# Minibinder variants against an ECF sigma factor

The target is an RNA polymerase sigma-70 factor of the ECF subfamily, from Oscillospiraceae.

Target sequence: MNIDLQVIASAKAGNAESFSLLYEQVQDELYKYALYTLGNTHDAEDAVADTFIEAYKGIANLRDDSAFKAWIFRILSVRMKRKVADIIKRKNTLNIEDFISDFTADTDIERETSDKVILLGALNKLSNQERMIVVLSAIQGYTTKEISEMLGCPHGTVSSKLHRALIKMRKMIEMG

Starting binder sequence: MSKKEIFKKVFDAFVKSLNETQKFKEGILDNGLEKDEVLQKILEKKKKTTAQLLIKFISLLKKFGLN

Predicted starting complex, target first:
Amino acid sequence: MNIDLQVIASAKAGNAESFSLLYEQVQDELYKYALYTLGNTHDAEDAVADTFIEAYKGIANLRDDSAFKAWIFRILSVRMKRKVADIIKRKNTLNIEDFISDFTADTDIERETSDKVILLGALNKLSNQERMIVVLSAIQGYTTKEISEMLGCPHGTVSSKLHRALIKMRKMIEMG
Amino acid sequence: MSKKEIFKKVFDAFVKSLNETQKFKEGILDNGLEKDEVLQKILEKKKKTTAQLLIKFISLLKKFGLN
Repeated sequence: MNIDLQVIASAKAGNAESFSLLYEQVQDELYKYALYTLGNTHDAEDAVADTFIEAYKGIANLRDDSAFKAWIFRILSVRMKRKVADIIKRKNTLNIEDFISDFTADTDIERETSDKVILLGALNKLSNQERMIVVLSAIQGYTTKEISEMLGCPHGTVSSKLHRALIKMRKMIEMG
Repeated sequence: MSKKEIFKKVFDAFVKSLNETQKFKEGILDNGLEKDEVLQKILEKKKKTTAQLLIKFISLLKKFGLN
């Protein structure tokens, strides 16, 4: 559905009813993208709700009204990365089991506790940060640049740790 | 084919799949195409393939006692 530019102009002027109409028009598209990215309904709903609040506060700064969809999807992408980063910070590397569970929910990867334990056990020769980077990249599909933003870590450091993790994993073949 | 050759093939496929998924997503992000439903479905399939190859590699390590 095409976004009504008249409604965008009214929302930019501070009209809350107009902004609620915009939200209704894009909510399903935002939710679908968030669900694809986060893999569970609760996190997707939270990310979309947070996006609504941030977009309401910031829509007056939208320079090109026709770019509204691209703009609000960018806000959602930033919110989703922040949500992942907050989870990582709170759980730290000592809670890797919860970390894997949070990121593998609603995926084709096995949800059974035994399968998660097998994944963790095989990766235990990696450092906690190396395991996290492997899971974020290989299972959740984040780029090293995105992981750099999530972790507050230089991109070169993330790339180097991923490389080292892959080398360690390859060496497990040779040691067998 | 030996066990080590099977592990190497699965691991090499995993690394190739990981690199391809990363480059594909970088292309989406660099071009502002995050909302494109067709590209997101393709990305999801690539992510599933990469994850499945990682799980297969780990399952082989467990089955043959390499951890």

All structures and all shifts in binding described here come from computation, and none has been checked by experiment.

## Phenylalanine 11 to valine, lysine 25 to arginine, isoleucine 58 to tyrosine

What do these replacements do to the starting binder?

They are predicted to weaken binding greatly, so the starting design remains the current lead. There, binder Phe11 lies against target Leu166, Met169, Arg170 and Ile173, Lys25 pairs with target Glu146, and Ile58 meets target Ile118, Leu119 and Ala122. The variant cannot be placed reliably. Valine may underfill one hydrophobic patch, or tyrosine may crowd the other.

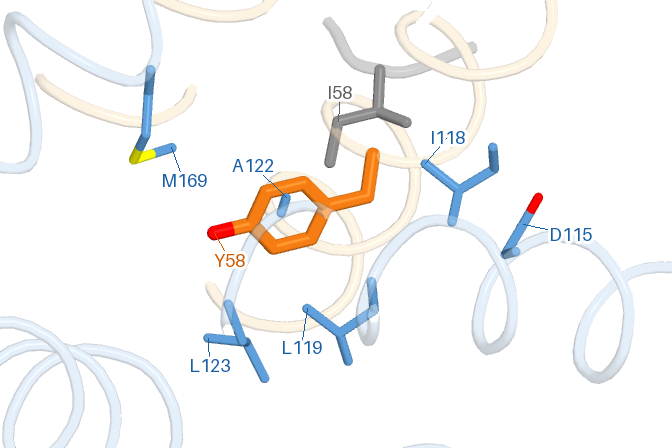
Isoleucine 58 to tyrosine near target Ile118, Leu119 and Ala122, with the old side chain gray, the new one orange and target residues blue. Each close-up shows one of several predicted models, with close polar atoms joined by dashes; the text counts only contacts that most of the models share.

## Leucine 18 to tyrosine, leucine 61 to tryptophan, lysine 62 to methionine

How does the binder fare with two more aromatic rings?

Much weaker binding is predicted. In the current lead, Leu18 sits among target Ser137, Ala138, Leu162 and Leu166, while Leu61 touches target Met172 and Lys62 touches target Ile118. Either ring could be too bulky, though there is no dependable model of the new complex to show it.

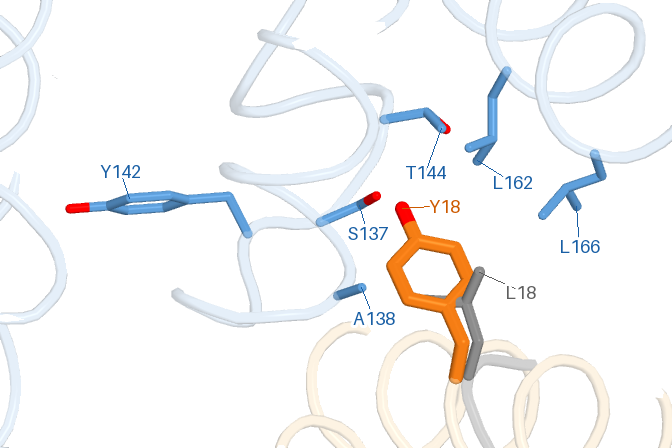
Leucine 18 to tyrosine, overlaid on the earlier pose beside target Ser137, Ala138, Leu162 and Leu166.

## Glutamine 22 to glutamate, lysine 25 to arginine, lysine 62 to methionine

What happens when side chains keep roughly their length but change chemistry?

This combination is predicted to weaken binding and is set aside. Binder Gln22 hydrogen-bonds to the backbone of target Tyr142 and Thr144, whereas Glu22 bonds only to Thr144. Glutamate lacks the amide's hydrogen-bond donor, which may explain the loss. Binder Arg25 keeps the salt bridge to target Glu146, and position 62 moves from target Ile118 to Leu119 and Ala122.

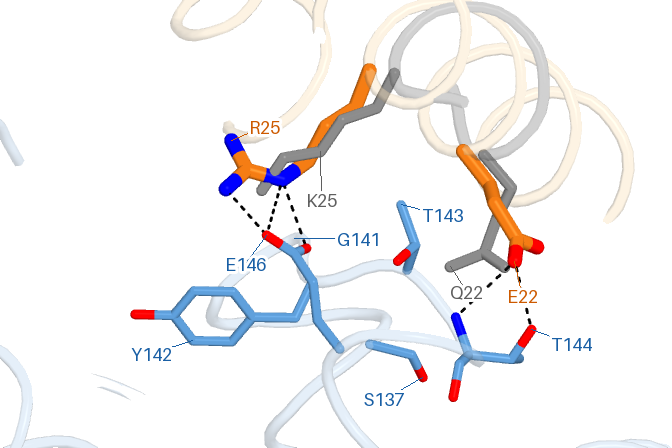
Lysine 25 to arginine and glutamine 22 to glutamate, near target Tyr142, Thr143, Thr144 and Glu146.

## Isoleucine 58 to leucine, leucine 66 to phenylalanine

Does exchanging hydrophobic residues at these positions matter?

The pair is predicted to strengthen binding, and this design becomes the current lead. Binder Leu58 reaches target Leu119, Leu120 and Leu123, where isoleucine meets Ile118, Leu119 and Ala122. Position 66 gives up target Gly176 without finding a lasting partner, and binder Lys62 leaves target Ile118. Leucine's branching plausibly fits this helix better, but neither replacement is tested alone.

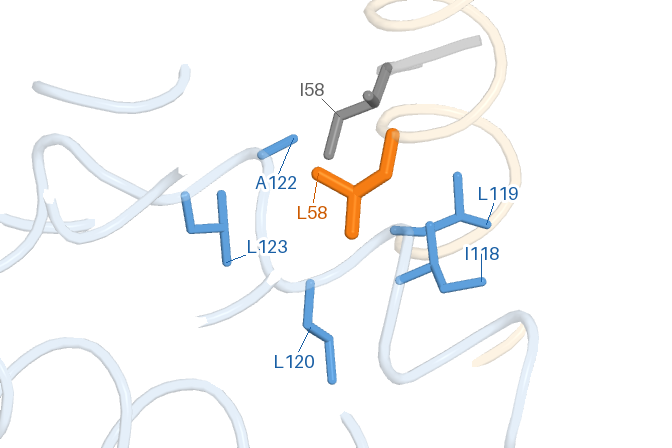
Isoleucine 58 to leucine, beside target Leu119, Leu120 and Leu123.

## Lysine 8 to glutamate, leucine 18 to phenylalanine

What follows from a charge reversal and a new ring in the first helix?

Predicted binding drops sharply, and neither replacement is kept. In the current lead, Lys8 rests on target Ile173 and Leu18 nestles between target Ala138, Leu162 and their neighbours. No trustworthy pose emerges, but as with tyrosine, a ring at position 18 may need more room than the site offers.

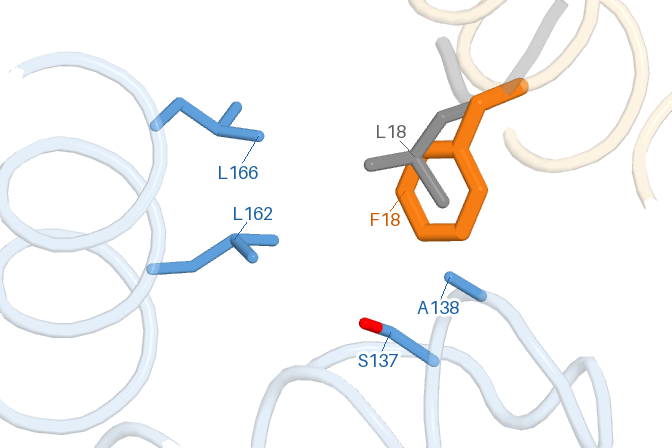
Leucine 18 to phenylalanine, overlaid on the earlier pose with target Ser137, Ala138, Leu162 and Leu166.

## Phenylalanine 11 to arginine, phenylalanine 14 to tryptophan, leucine 54 to valine

How does this design compare with the current lead?

Its replacements are predicted to weaken binding severely, leaving its placement uncertain. In the current lead, Phe11 covers the target patch around Met169, Phe14 spans target Ala138 and Leu166, and Leu54 meets target Ile139. Arginine would bring positive charge close to target Arg170, and the other two replacements may spoil the hydrophobic fit.

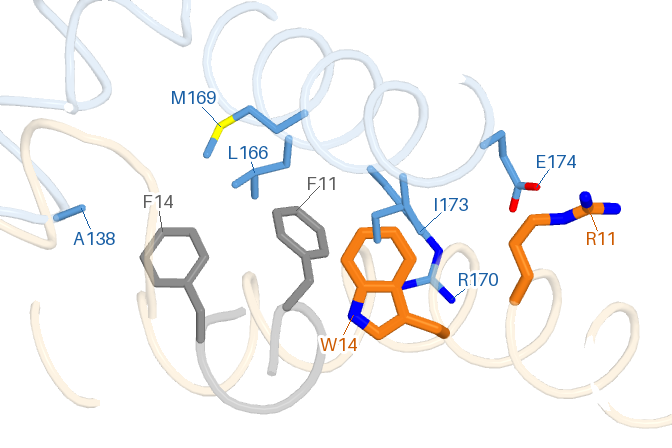
Phenylalanine 14 to tryptophan and phenylalanine 11 to arginine, overlaid on the earlier pose near target Ala138, Leu166 and Arg170.

## Leucine 29 to glutamate, phenylalanine 66 to leucine

What comes of adding an acid while restoring the original residue at position 66?

Binding is expected to weaken, so the current lead stands. Binder Leu29 lies against target Glu146, and glutamate there puts two negative charges close together. Repulsion is a likely cause, since neither residue at position 66 holds a consistent contact, although the reversion could contribute.

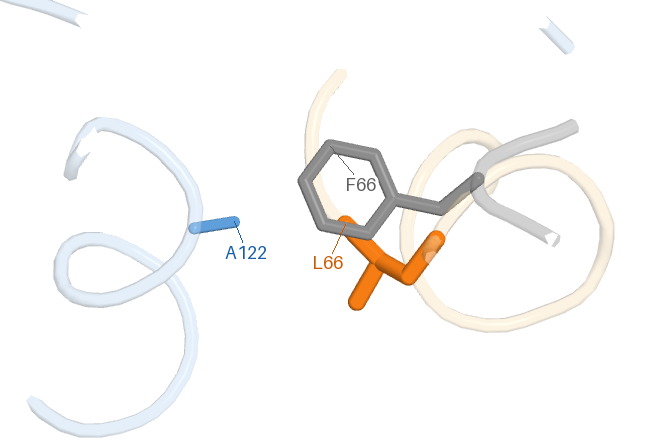
Phenylalanine 66 to leucine near target Ala122, with the old binder overlaid on the new pose.

## Lysine 25 to arginine, alanine 51 to glycine

Which way does binding move with a larger basic group and one methyl fewer?

The pair is predicted to weaken binding. Binder Arg25 retains the salt bridge to target Glu146 and adds contact with Tyr142. Binder Ala51 packs against target Ile139, but glycine only grazes Ala138 and Ile139. Lost packing or a less stable helix could be responsible, though a cost from arginine cannot be excluded.

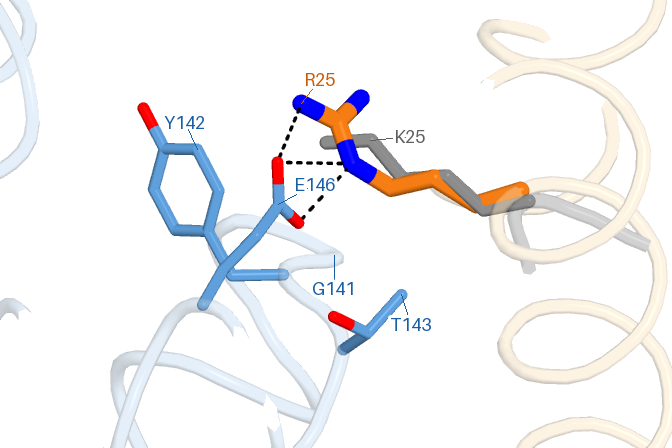
Lysine 25 to arginine, beside target Tyr142, Thr143 and Glu146.

## Phenylalanine 7 to leucine, lysine 45 to glutamate, lysine 63 to alanine

What is the effect of giving up a ring and two lysines?

Predicted binding is essentially unchanged, and the current lead stays. Binder Leu7 touches target Ile173 just as phenylalanine does, and binder Phe66 now joins it. Positions 45 and 63 have no persistent target partner before or after, which probably explains their tolerance.

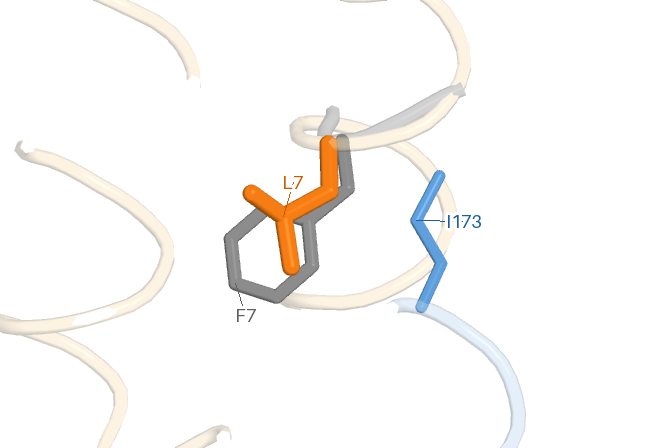
Phenylalanine 7 to leucine, next to target Ile173.

## Aspartate 12 to glutamate, leucine 58 to tyrosine

How does the interface respond to a longer acid and a phenol ring?

These replacements are predicted to weaken binding greatly, and no credible complex results. In the current lead, Asp12 forms a salt bridge with target Arg170, and Leu58 fits against target Leu119, Leu120 and Leu123. Glutamate preserves the charge, so suspicion falls more on the bulky tyrosine, which the first variant also carries.

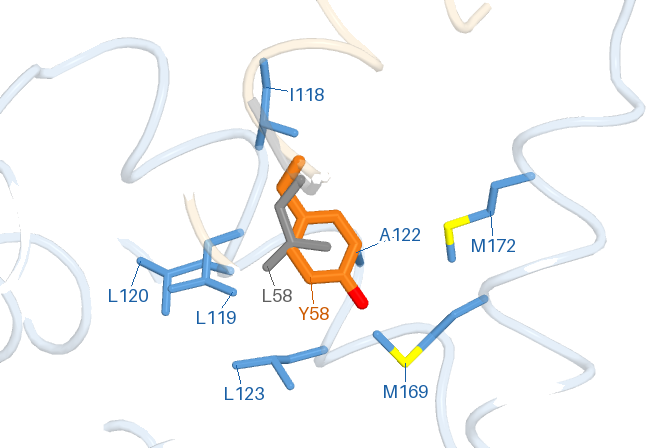
Leucine 58 to tyrosine, among target Leu119, Leu120, Leu123 and Met172.

## Lysine 8 to arginine, leucine 29 to phenylalanine, phenylalanine 66 to histidine

Do these scattered replacements shift the balance?

They leave predicted binding about level and are not carried forward. Binder Arg8 keeps contact with target Ile173 and forms a salt bridge with Glu174, but also approaches the target's positive Arg170, so the effects may cancel. Binder Phe29 loses touch with target Glu146, while His66 merely brushes target Met175 and Gly176.

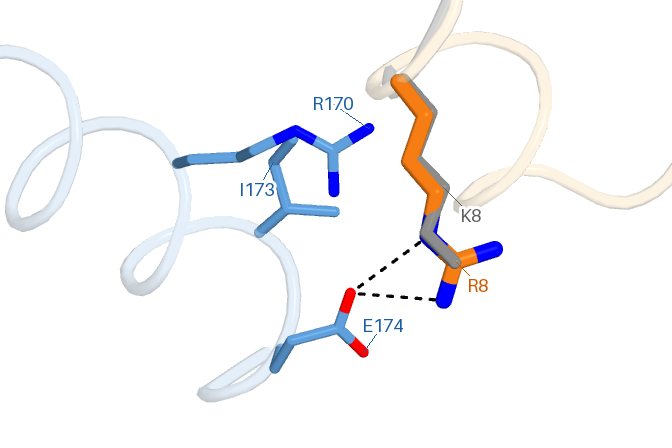
Lysine 8 to arginine, near target Arg170, Ile173 and Glu174.

## Phenylalanine 14 to tryptophan, valine 15 to methionine, glutamine 22 to leucine

What does more hydrophobic bulk along the first helix do?

It is predicted to weaken binding by a wide margin, with no reliable pose to inspect. Leucine cannot make the hydrogen bonds that binder Gln22 offers the target backbone. Tryptophan and methionine may also crowd target Leu166, which binder Phe14 already covers and Val15 lightly touches.

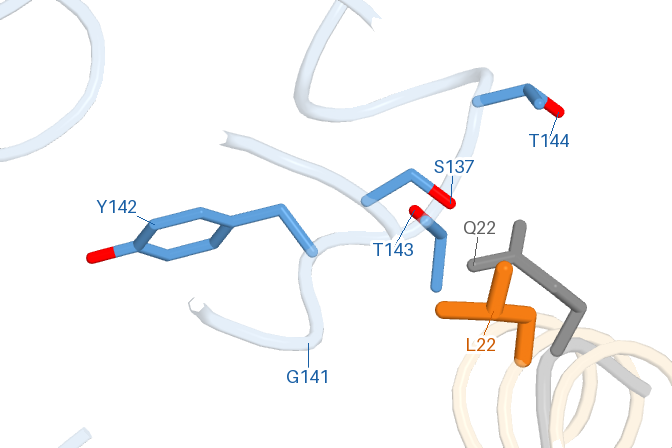
Glutamine 22 to leucine, beside target Tyr142, Thr143 and Thr144.

## Phenylalanine 7 to isoleucine, leucine 29 to tyrosine

Where does a design that drops one ring and adds another stand?

Its predicted binding is close to that of the current lead, which is retained. Binder Ile7 still meets target Ile173, as Phe66 now does too. Binder Tyr29 gains a hydrogen bond to target Glu146, but Gln22 loses its bond to the backbone of target Thr144, possibly offsetting the gain.

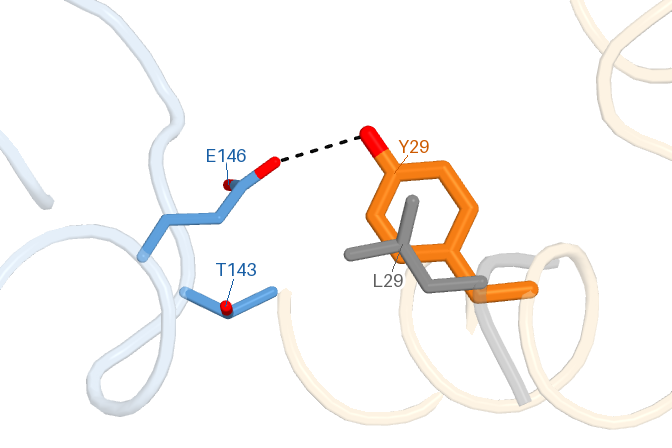
Leucine 29 to tyrosine, near target Thr143 and Glu146.

## Phenylalanine 7 to leucine, glutamate 26 to arginine, lysine 47 to isoleucine

What results when leucine at position 7 accompanies two changes of charge?

The combination is predicted to strengthen binding greatly, making this the current lead. The contacts explain little of the gain. Binder Leu7 stays on target Ile173, now joined by binder Phe66, Ile47 stays on target Gly141, and Arg26 only skims target Thr143, against which glutamate packs.

Leu7 also appears in an earlier neutral design, which points toward the other replacements. Isoleucine may suit the surface at target Gly141 better than charged lysine, but its share cannot be separated from arginine's.

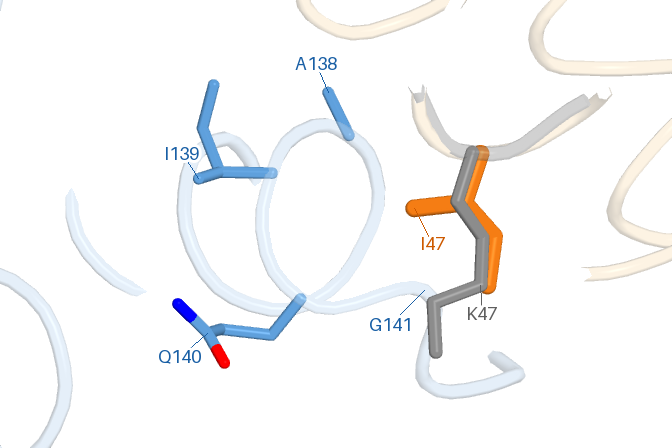
Lysine 47 to isoleucine, beside target Ile139, Gln140 and Gly141.

## Glutamine 22 to arginine, leucine 29 to aspartate, isoleucine 47 to glutamate

How does the binder take three new charges?

A large weakening of binding is predicted, and the binder shifts on the target. Its Arg22 abandons the backbone hydrogen bonds and leans on target Leu162, while Asp29 hardly reaches target Thr143 and Glu47 remains on target Gly141. Binder Leu18 and Phe57 lose target Ser137 and Met169, respectively, suggesting that Gln22 may help hold the wider interface in register.

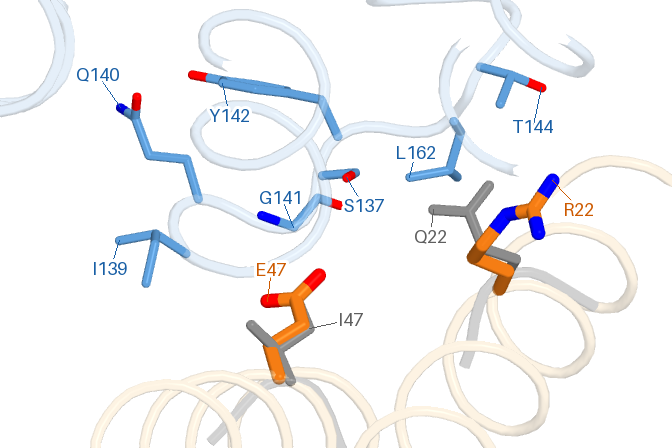
Glutamine 22 to arginine and isoleucine 47 to glutamate, with target Gly141, Tyr142, Thr144 and Leu162.

## Leucine 7 to glutamate, isoleucine 47 to valine

What do an acid at position 7 and a shorter branch at position 47 bring?

Together they are predicted to weaken binding, so the current lead holds. Binder Glu7 and Val47 keep their respective target partners, Ile173 and Gly141, but binder Phe66 slips off Ile173. A carboxylate is probably a poor neighbour for that hydrophobic side chain, and valine may cover less surface.

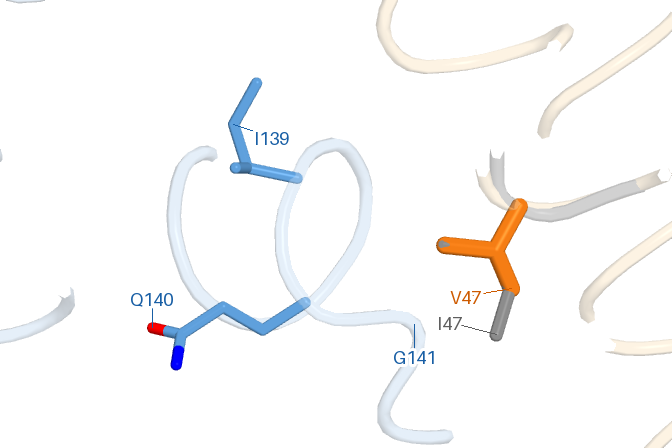
Isoleucine 47 to valine near target Ile139, Gln140 and Gly141, with the old binder overlaid on the new pose.

## Isoleucine 47 to methionine, phenylalanine 57 to aspartate, serine 59 to glutamate

How do these replacements in the second helix play out?

Modelled binding becomes far weaker. Binder Met47 still meets target Gly141, but Asp57 loses phenylalanine's packing against target Met169 and Ile173, and Glu59 approaches the like-charged target Asp115. Both changes plausibly cost binding. Binder Lys4 also moves from target Ile173 to Glu174, and binder Lys8 loses both of those partners.

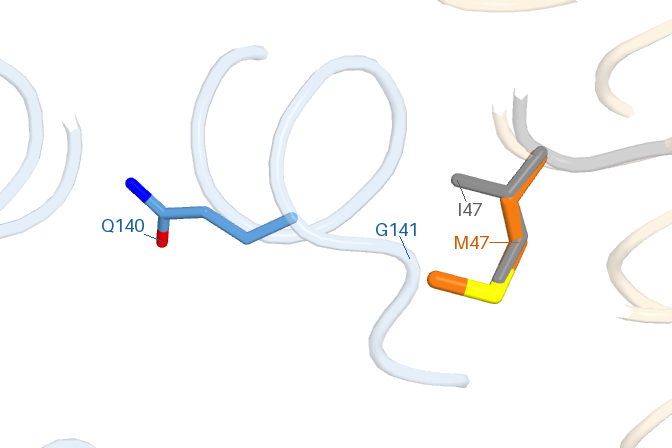
Isoleucine 47 to methionine near target Gln140 and Gly141, with the old binder overlaid on the new pose.

## The resulting design and what the target wants

The best design overall carries phenylalanine 7 to leucine, glutamate 26 to arginine, lysine 47 to isoleucine, isoleucine 58 to leucine and leucine 66 to phenylalanine. It is predicted to bind far more strongly than the starting binder, with a confidently modelled interface.

Final sequence: MSKKEILKKVFDAFVKSLNETQKFKRGILDNGLEKDEVLQKILEKKIKTTAQLLIKFLSLLKKFGFN

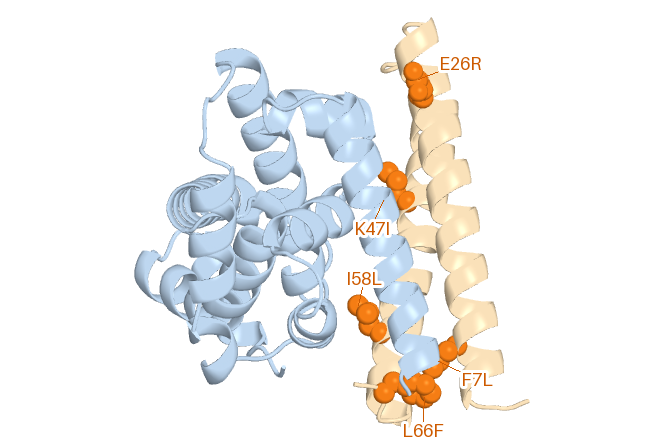
The whole final complex, with the target pale blue, the binder pale orange and side chains that differ from the start as orange spheres.

The predictions favor a closely fitted hydrophobic core, although every design changes several positions at once. Binder Phe11 and Phe57 cover target Met169 and Ile173, Phe14 and Leu18 cover target Ala138 and Leu166, and Ala51 and Leu54 meet target Ile139. Leucine is the favored residue at position 58, against target Leu119, Leu120 and Leu123, as is isoleucine at position 47, against target Gly141, in company with binder Arg26.

Around that core, the models favor an amide at position 22 for backbone hydrogen bonds, and they retain salt bridges from binder Asp12 and Lys25 to target Arg170 and Glu146, respectively. Positions 7 and 29 appear to accept several aliphatic or aromatic side chains. Predicted binding is poorer in designs with rings at position 18 or 58, tryptophan at 14, a small or charged residue at 11, arginine at 25, glycine at 51, or acids facing the target's hydrophobic patches, Asp115 or Glu146.